A tyrosine on a helix of the target, a haloacid dehalogenase-like hydrolase from Ligilactobacillus, offers its ring to the nonpolar side chains of a 67-residue minibinder. The binder's strands cover this patch, while its long, acidic loop reaches toward several of the target's arginines and lysines. Every structure and binding effect described here is computed rather than measured.

Target sequence: MHYRNFFWDFDGTLYDTYRIMPLAYHESWHNAGYEVSQVEAYQIMRLRSLSQAFIYHQTKYNISDSKLIEIREQYKIIENKHFSEVKRFAGAAEILKQVSAAGGKNFLLTHRANGAVELLKRDDLKGFISGSITGRDNFPRKPAPDSLNYLLDKFKLERASAIMVGDRRLDIKAAHNAKIAGALFDPDNLMAHQKIHAEIKVHSLSEMINSVS

Starting binder: MKRTMITLSPEEFAEFLKEKFPDGKPEDPLDLIPEEDDTIVVLEEKKGGETRYIVIVPGNKFDLTKF

Backbone model:
């Protein structure tokens, strides 16, 4: 299976934001007087979402909505403090460059409102991104296909040549809802027991190089 | 929002899905659960070789007393 045009998630795919997100989550709850496991938070974030991690702990500890808003705001502050420490995954720069060198295009698709483009610029990788959709662009969130369809149509891309790469079930669902292939990047094998019907499953982004046409 | 949390066996989770999504026929039951609709939150828990499902729903929209 070979692909020319790549759609990339940011968190947990191009950039290892999970080095800081569970810490920020733990500290936000700790500041509110609650102890939550970083490992548990990470697993919920990857298997479901950050939002659903907050709902889980809110329900578990019987936290009011107003208190949860405070905890979420502290999370944002703490995460932002550490965001510049985030590093790209090994192989991320190489695969972006190889897609471009082969005549293909890379696109960024992230729910994150801010910061993703800045880290790509920091690493001199922005020039390999032909278009991006962020949380500021007001598209329905993945797994809705709307952002993918917009970029596919705008750049007149053949769907058979396109693949969405992400680290969660919703990335693969978004790909299939847009009638393109999905690749699951699972660096720590957390998803081994999940029935995720990705066309490609890799534990290293370097493995994706054999899929570039 | 007031929410109810209950832990279900695989068999009870299958009954929950059949009741709430009677026309659903996915290869993976978790595909029936909306990813971005926080109305239903389902977490799969594996403990001691057993699988359990933590189900979180609005308290007045789902009757979990049957489980």
């Amino acid at each position: 299976m070979h692909y020319r045009n790549f759609f990339w998630d940011f968190d947990g795919t191009l950039y290892d934001t999970y080095r800081i997100m569970p810490l920020a989550y733990h500290e936000s709850w700790h500041n509110a007087g609650y102890e939550v496991s970083q490992v548990e938070a990470y697993q919920i974030m990857r298997l479901r979402s950050l939002s659903q991690a907050f709902i889980y702990h809110q329900t578990k500890y019987n936290i009011s909505d107003s208190k949860l808003i405070e905890i979420r705001e502290q999370y944002k502050i703490i995460e932002n403090k550490h965001f510049s420490e985030v590093k790209r995954f090994a192989g991320a720069a190489e695969i972006l460059k190889q897609v471009s060198a082969a005549g293909g295009k890379n696109f960024l698709l992230t729910h994150r409102a801010n910061g993703a483009v800045e880290l790509l610029k920091r690493d001199d990788l922005k020039g390999f991104i032909s278009g991006s959709i962020t949380g500021r662009d007001n598209f329905p969130r993945k797994p809705a296909p709307d952002s993918l369809n917009y970029l596919l149509d705008k750049f007149k891309l053949e769907r058979a040549s396109a693949i969405m790469v992400g680290d969660r079930r919703l990335d693969i669902k978004a790909a299939h809802n847009a009638k393109i292939a999905g690749a699951l990047f699972d660096p720590d094998n957390l998803m081994a027991h999940q029935k995720i019907h990705a066309e490609i499953k890799v534990h290293s982004l370097s493995e994706m190089i054999n899929s570039v046409s | 929002m007031k929410r109810t949390m209950i832990t279900l066996s695989p068999e009870e989770f299958a009954e929950f899905l059949k009741e709430k999504f009677p026309d659903g026929k996915p290869e993976d039951p978790l595909d029936l659960i909306p990813e971005e609709d926080d109305t239903i939150v389902v977490l799969e828990e594996k403990k001691g070789g057993e699988t359990r499902y933590i189900v979180i729903v609005p308290g007045n929209k789902f009757d979990l007393t049957k489980f």

Each mutant is made from the current lead, the best design so far, and compared with it. All mutations are in the binder.

What does R3F+E27L+E36S do to the starting design?

Computed binding goes down sharply. Originally, binder R3 rests against target I55, E27 hydrogen-bonds to target H197, and E36 lies against target H111 and R141. The mutant replaces all these charged side chains with neutral ones and cannot be placed reliably on the target, so no single mutation can be blamed.

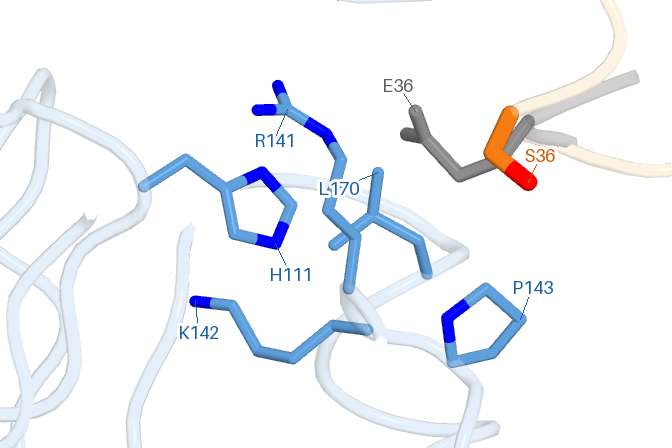
E36S is shown with the old side chain in gray, the new one in orange, and target residues including H111 and R141 in blue. Here and below, any dashes link polar atoms that lie close in one sampled model; the text follows the consensus of the predictions, so the two can differ.

How does E27D+L43K+K46E fare?

It is predicted to be very harmful, and no dependable complex emerges. It shortens the acid that bonds to target H197 and reverses a charge beside target H193. It also puts lysine where binder L43 meets target I44, R48 and Y56. A positive charge may suit that partly greasy, partly positive patch poorly, though L43K is not tested alone.

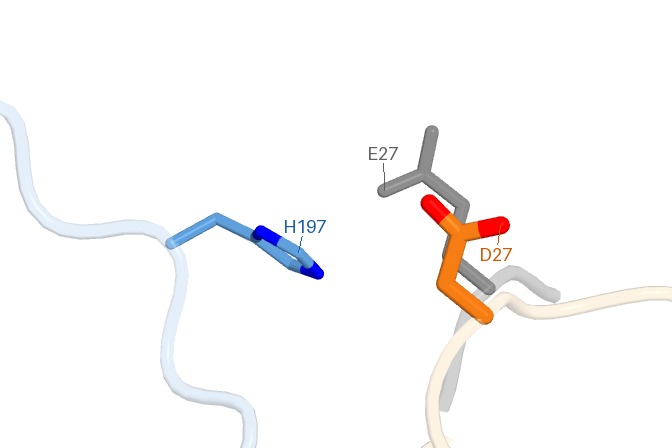
E27D is laid onto the earlier design's pose beside target H197.

What comes of R3T+E27S+D31E?

Computed binding goes down. Binder T3 trades contact with target I55 for a hydrogen bond to target T59, and S27 still bonds to target H197. Binder E31 also reaches that histidine and keeps the backbone bond to target K173, but loses the salt bridge to target R169. Contacts with target R48, S51 and Q52 lapse elsewhere, and these losses may outweigh the new bonds.

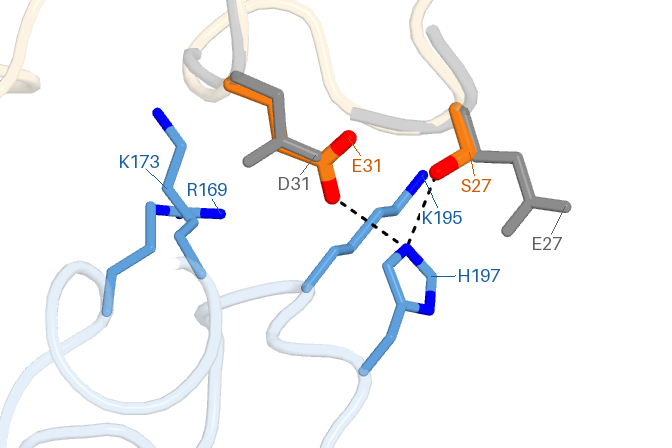
D31E and E27S appear with target R169, K173, K195 and H197.

What about L17A, in the binder's helix?

It is predicted to be helpful, and this mutant becomes the current lead. Neither leucine nor alanine here touches the target steadily, so the effect is presumably indirect. Binder E36 gains contact with target S49 and a hydrogen bond to target H111, and binder I40 gains a backbone bond to target Q52. Some packing against target H197 and R48 is lost.

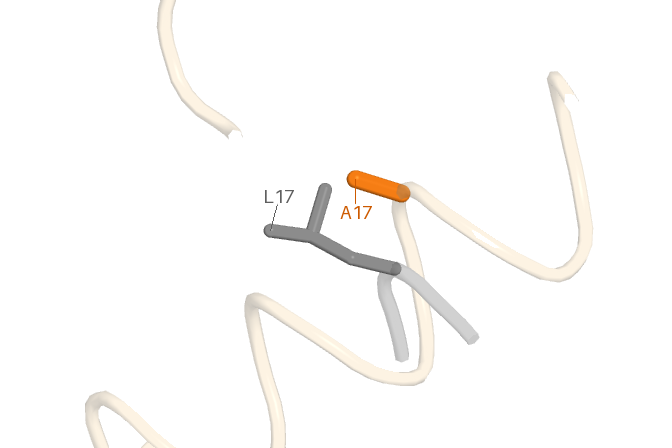
L17A is shown with no target residue near enough to draw.

How does D38E+L43V+R52Y compare?

Computed binding goes up, and these mutations join L17A in the current lead. Binder D38 only grazes target S51 and I55, whereas the longer E38 lies against both, hydrogen-bonds to the serine and forms a salt bridge with target R72. Binder V43 keeps leucine's contacts with target I44 and Y56, while position 52 has no lasting contact either way. Hydrogen bonds also appear from binder R3 to target Q58 and, through the backbone, from V42 to target Q52. Glutamate's extra reach is a plausible cause, but it is not isolated.

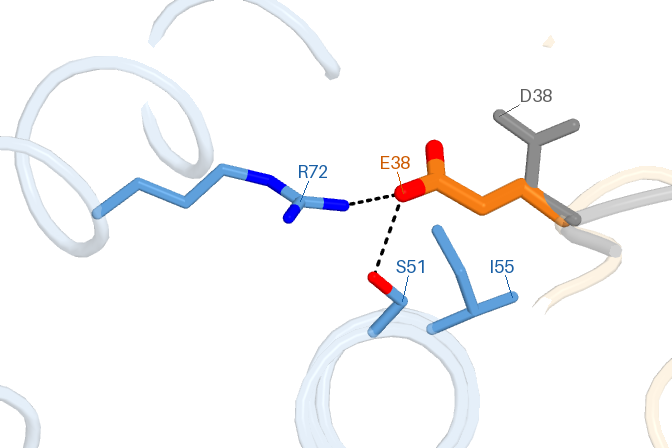
D38E is drawn with target S51, I55 and R72.

What happens with D37S?

This loop mutation is predicted to be very harmful. Binder D37 has a backbone hydrogen bond to target Q52, while S37 holds no steady contact. Binder I33 and P34 also lose their backbone bonds to the target, despite gains elsewhere, including a salt bridge from E35 to target R48. Aspartate may help hold the loop in the shape these bonds need.

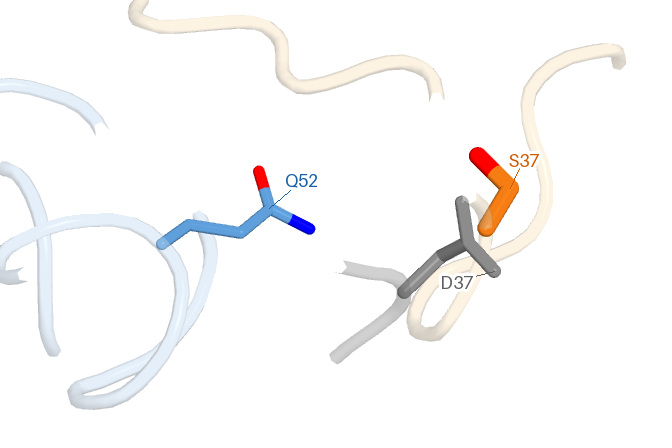
D37S appears next to target Q52.

And M1K+D37A+E38K?

Computed binding goes far down, with no trustworthy placement of the binder. In the current lead, M1 and D37 make backbone bonds to target D65 and Q52, respectively, and E38 pairs with target R72. Lysine could repel that arginine, though losing D37 may be damaging enough by itself.

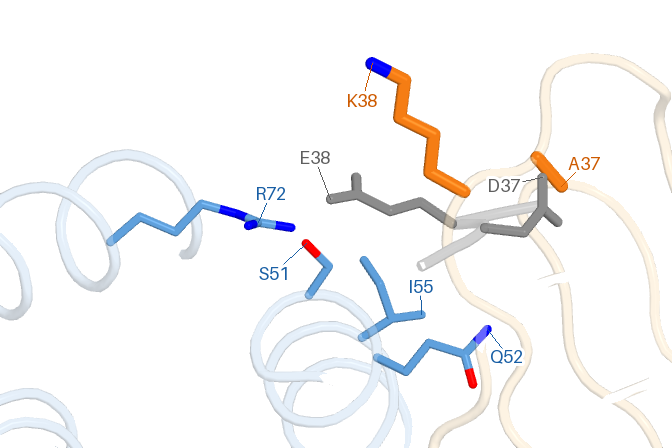
E38K and D37A are overlaid on the earlier pose with target S51, Q52, I55 and R72.

What is the effect of I56V?

It is predicted to be harmless, leaving computed binding about level, and is not carried forward. On the third strand, binder I56 touches target Y56 and T59, while the smaller valine touches only the threonine. This particular contact with the tyrosine seems dispensable.

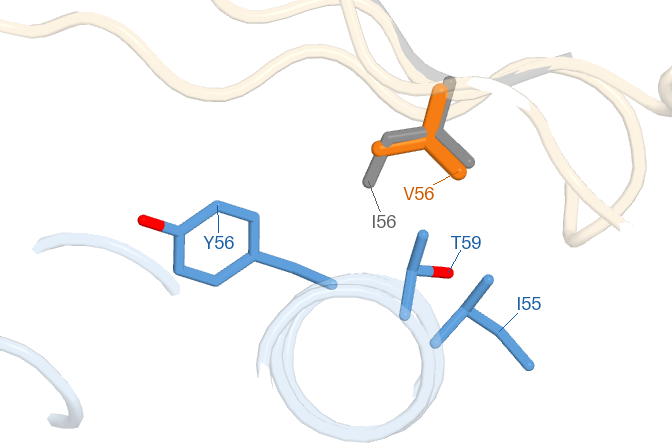
I56V is shown with target I55, Y56 and T59.

Where does M1F+E27L+I33V leave the design?

Computed binding goes down steeply. Binder M1 and I33 make backbone bonds to target D65 and R48, respectively, and E27 bonds to target H197, but none of their replacements keeps a steady contact. Binder D28 also leaves target K195, and P34 loses its bonds to target R48 and Q52, suggesting that the loop shifts.

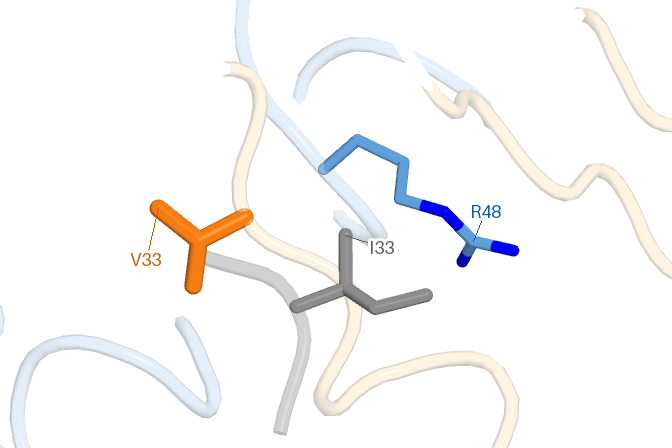
I33V is drawn beside target R48.

How does M5F+D37S+E44S turn out?

The combination is predicted to be very harmful, and its position on the target is uncertain. A rigid ring replaces flexible binder M5, which nestles against target Y56, T59 and K60, and a short serine replaces E44, which hydrogen-bonds to target Q194. Since D37S alone is so costly, little can be inferred about these other mutations.

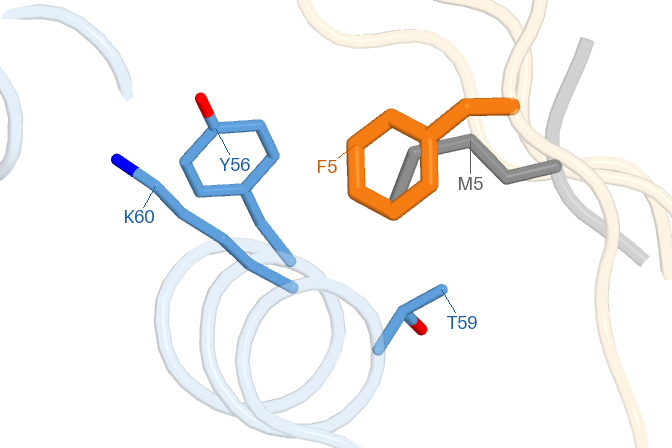
M5F appears with target Y56, T59 and K60.

What follows from E27R+L30K+P34I?

Computed binding goes down a long way, and no clear bound arrangement remains. Beforehand, binder E27 bonds to target H197, L30 leans on target R169, and P34 makes backbone bonds to target R48 and Q52. Adding positive charge near arginine could hurt, as could removing proline's restraint on the loop.

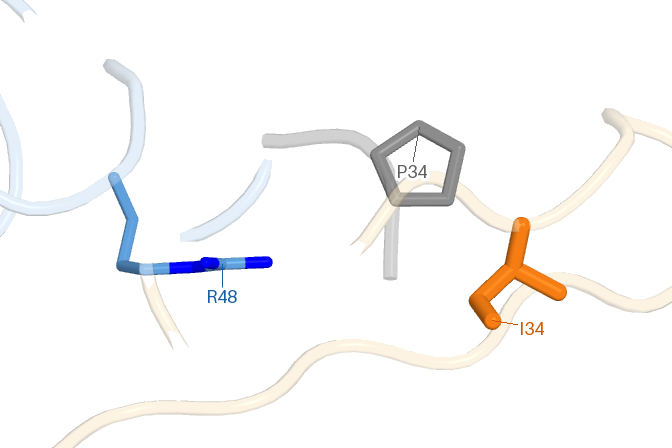
P34I is laid onto the earlier pose near target R48.

What does E35P do?

It is predicted to be very harmful. Binder E35 forms a salt bridge with target K173, lies against target R48, R169 and L170, and makes backbone bonds to target S49 and Q52. Of these target partners, proline keeps only Q52 and L170, while adding P143. Neighboring binder E36 loses its hold on target S49 and H111. Proline lacks both the charge and a backbone NH, and either absence could matter.

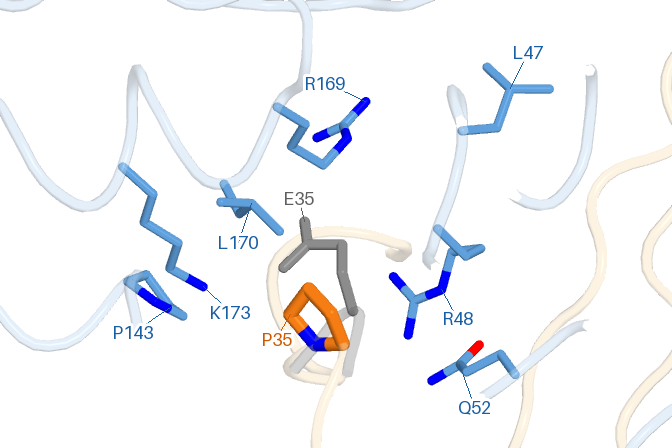
E35P is shown among target residues including R48, Q52, P143, L170 and K173.

What about L30E+E38S+V43W?

Computed binding goes down heavily, and the complex cannot be modelled with confidence. An acid replaces binder L30 against target R169, serine cannot reproduce the salt bridge from E38 to target R72, and tryptophan may crowd the spot where V43 meets target I44 and Y56. Their effects cannot be separated.

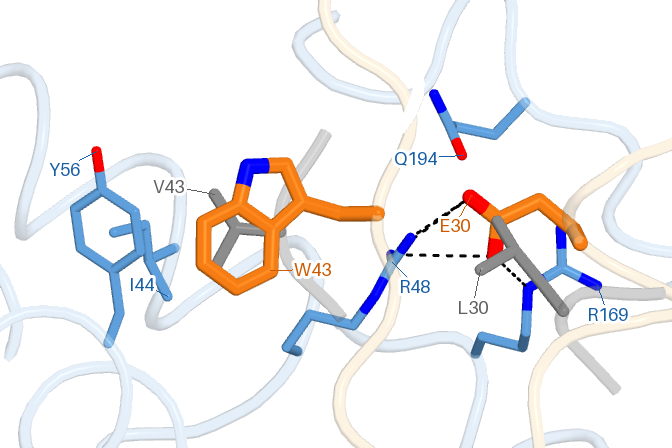
L30E and V43W appear with target I44, R48, Y56, R169 and Q194.

How does the design respond to E44L?

The mutation is predicted to be very harmful, leaving no reliable binding geometry. Binder E44, on the second strand, hydrogen-bonds to target Q194, which leucine's side chain cannot do. That suggests a need for polarity here, although this contact hardly explains so large an effect.

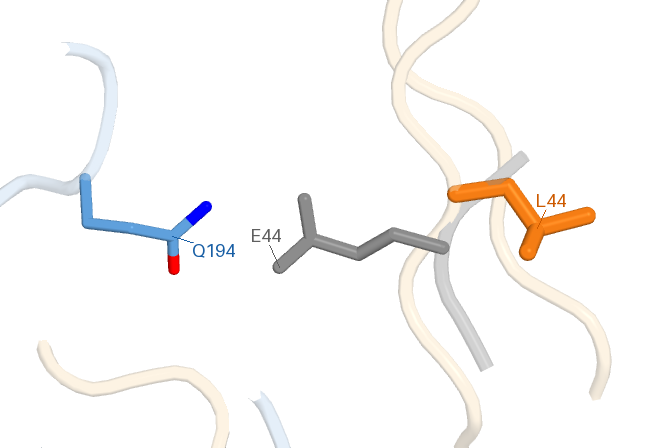
E44L is overlaid on the earlier pose beside target Q194.

What results from I33W+E36L+V41S?

Computed binding goes down greatly, and the binder finds no convincing position. Binder E36 forms salt bridges with target R141 and R168 and a hydrogen bond to target H111, none of which leucine's side chain can supply. Tryptophan adds bulk where I33 makes a backbone bond to target R48, and serine removes the nonpolar surface that V41 sets against target Q52 and I55. Any of these could contribute.

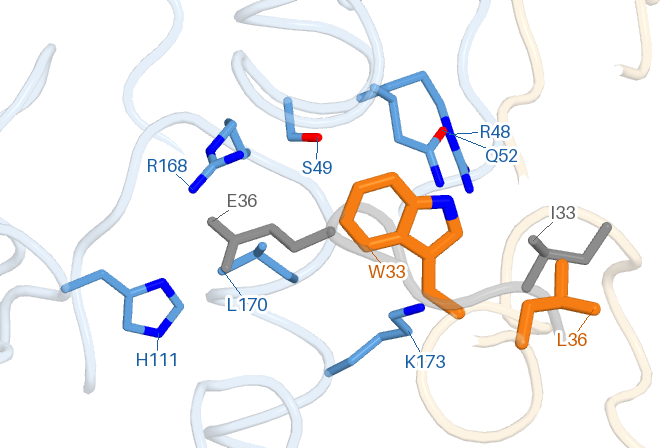
E36L and I33W are laid onto the earlier pose with target residues including R48, H111 and R168.

Which design is best overall?

It carries L17A+D38E+L43V+R52Y, has a confidently modelled interface, and is predicted to bind far better than the start.

Final sequence: MKRTMITLSPEEFAEFAKEKFPDGKPEDPLDLIPEEDETIVVVEEKKGGETYYIVIVPGNKFDLTKF

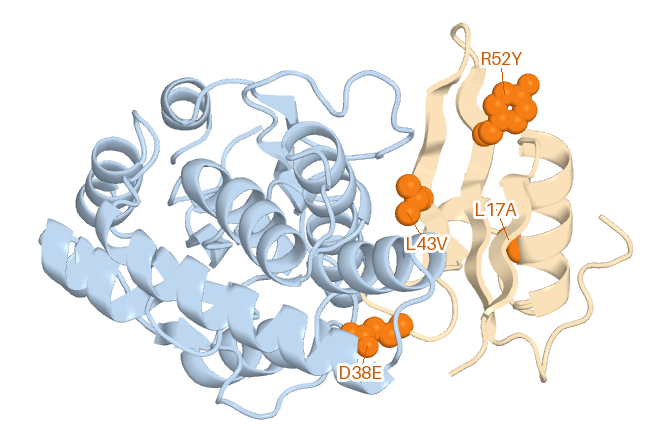
The final complex shows the target in pale blue and the binder in pale orange, with side chains that differ from the start as orange spheres.

What does this target want from a binder?

The predictions favor an acidic loop facing the target's positive residues: binder D28 and D31 at target R169, E35 at target K173, E36 at target R141 and R168, and the long E38 at target R72. They also favor keeping binder D37 and a loop shape that permits backbone bonds to target R48, S49 and Q52.

On the strands, they favor nonpolar side chains of modest size at binder positions 5, 41, 43, 54 and 56, covering the patch around target I55 and Y56, and binder E44 for target Q194. Away from the interface, alanine is preferred to leucine at binder position 17. Single mutations support binder A17, E35, D37 and E44, and show that valine is tolerated at 56; the other preferences rest on contacts and combined mutations. The predictions argue against proline at 35, serine at 37 and leucine at 44 and, less certainly, against positive charge in the loop and charged or bulky residues at 43.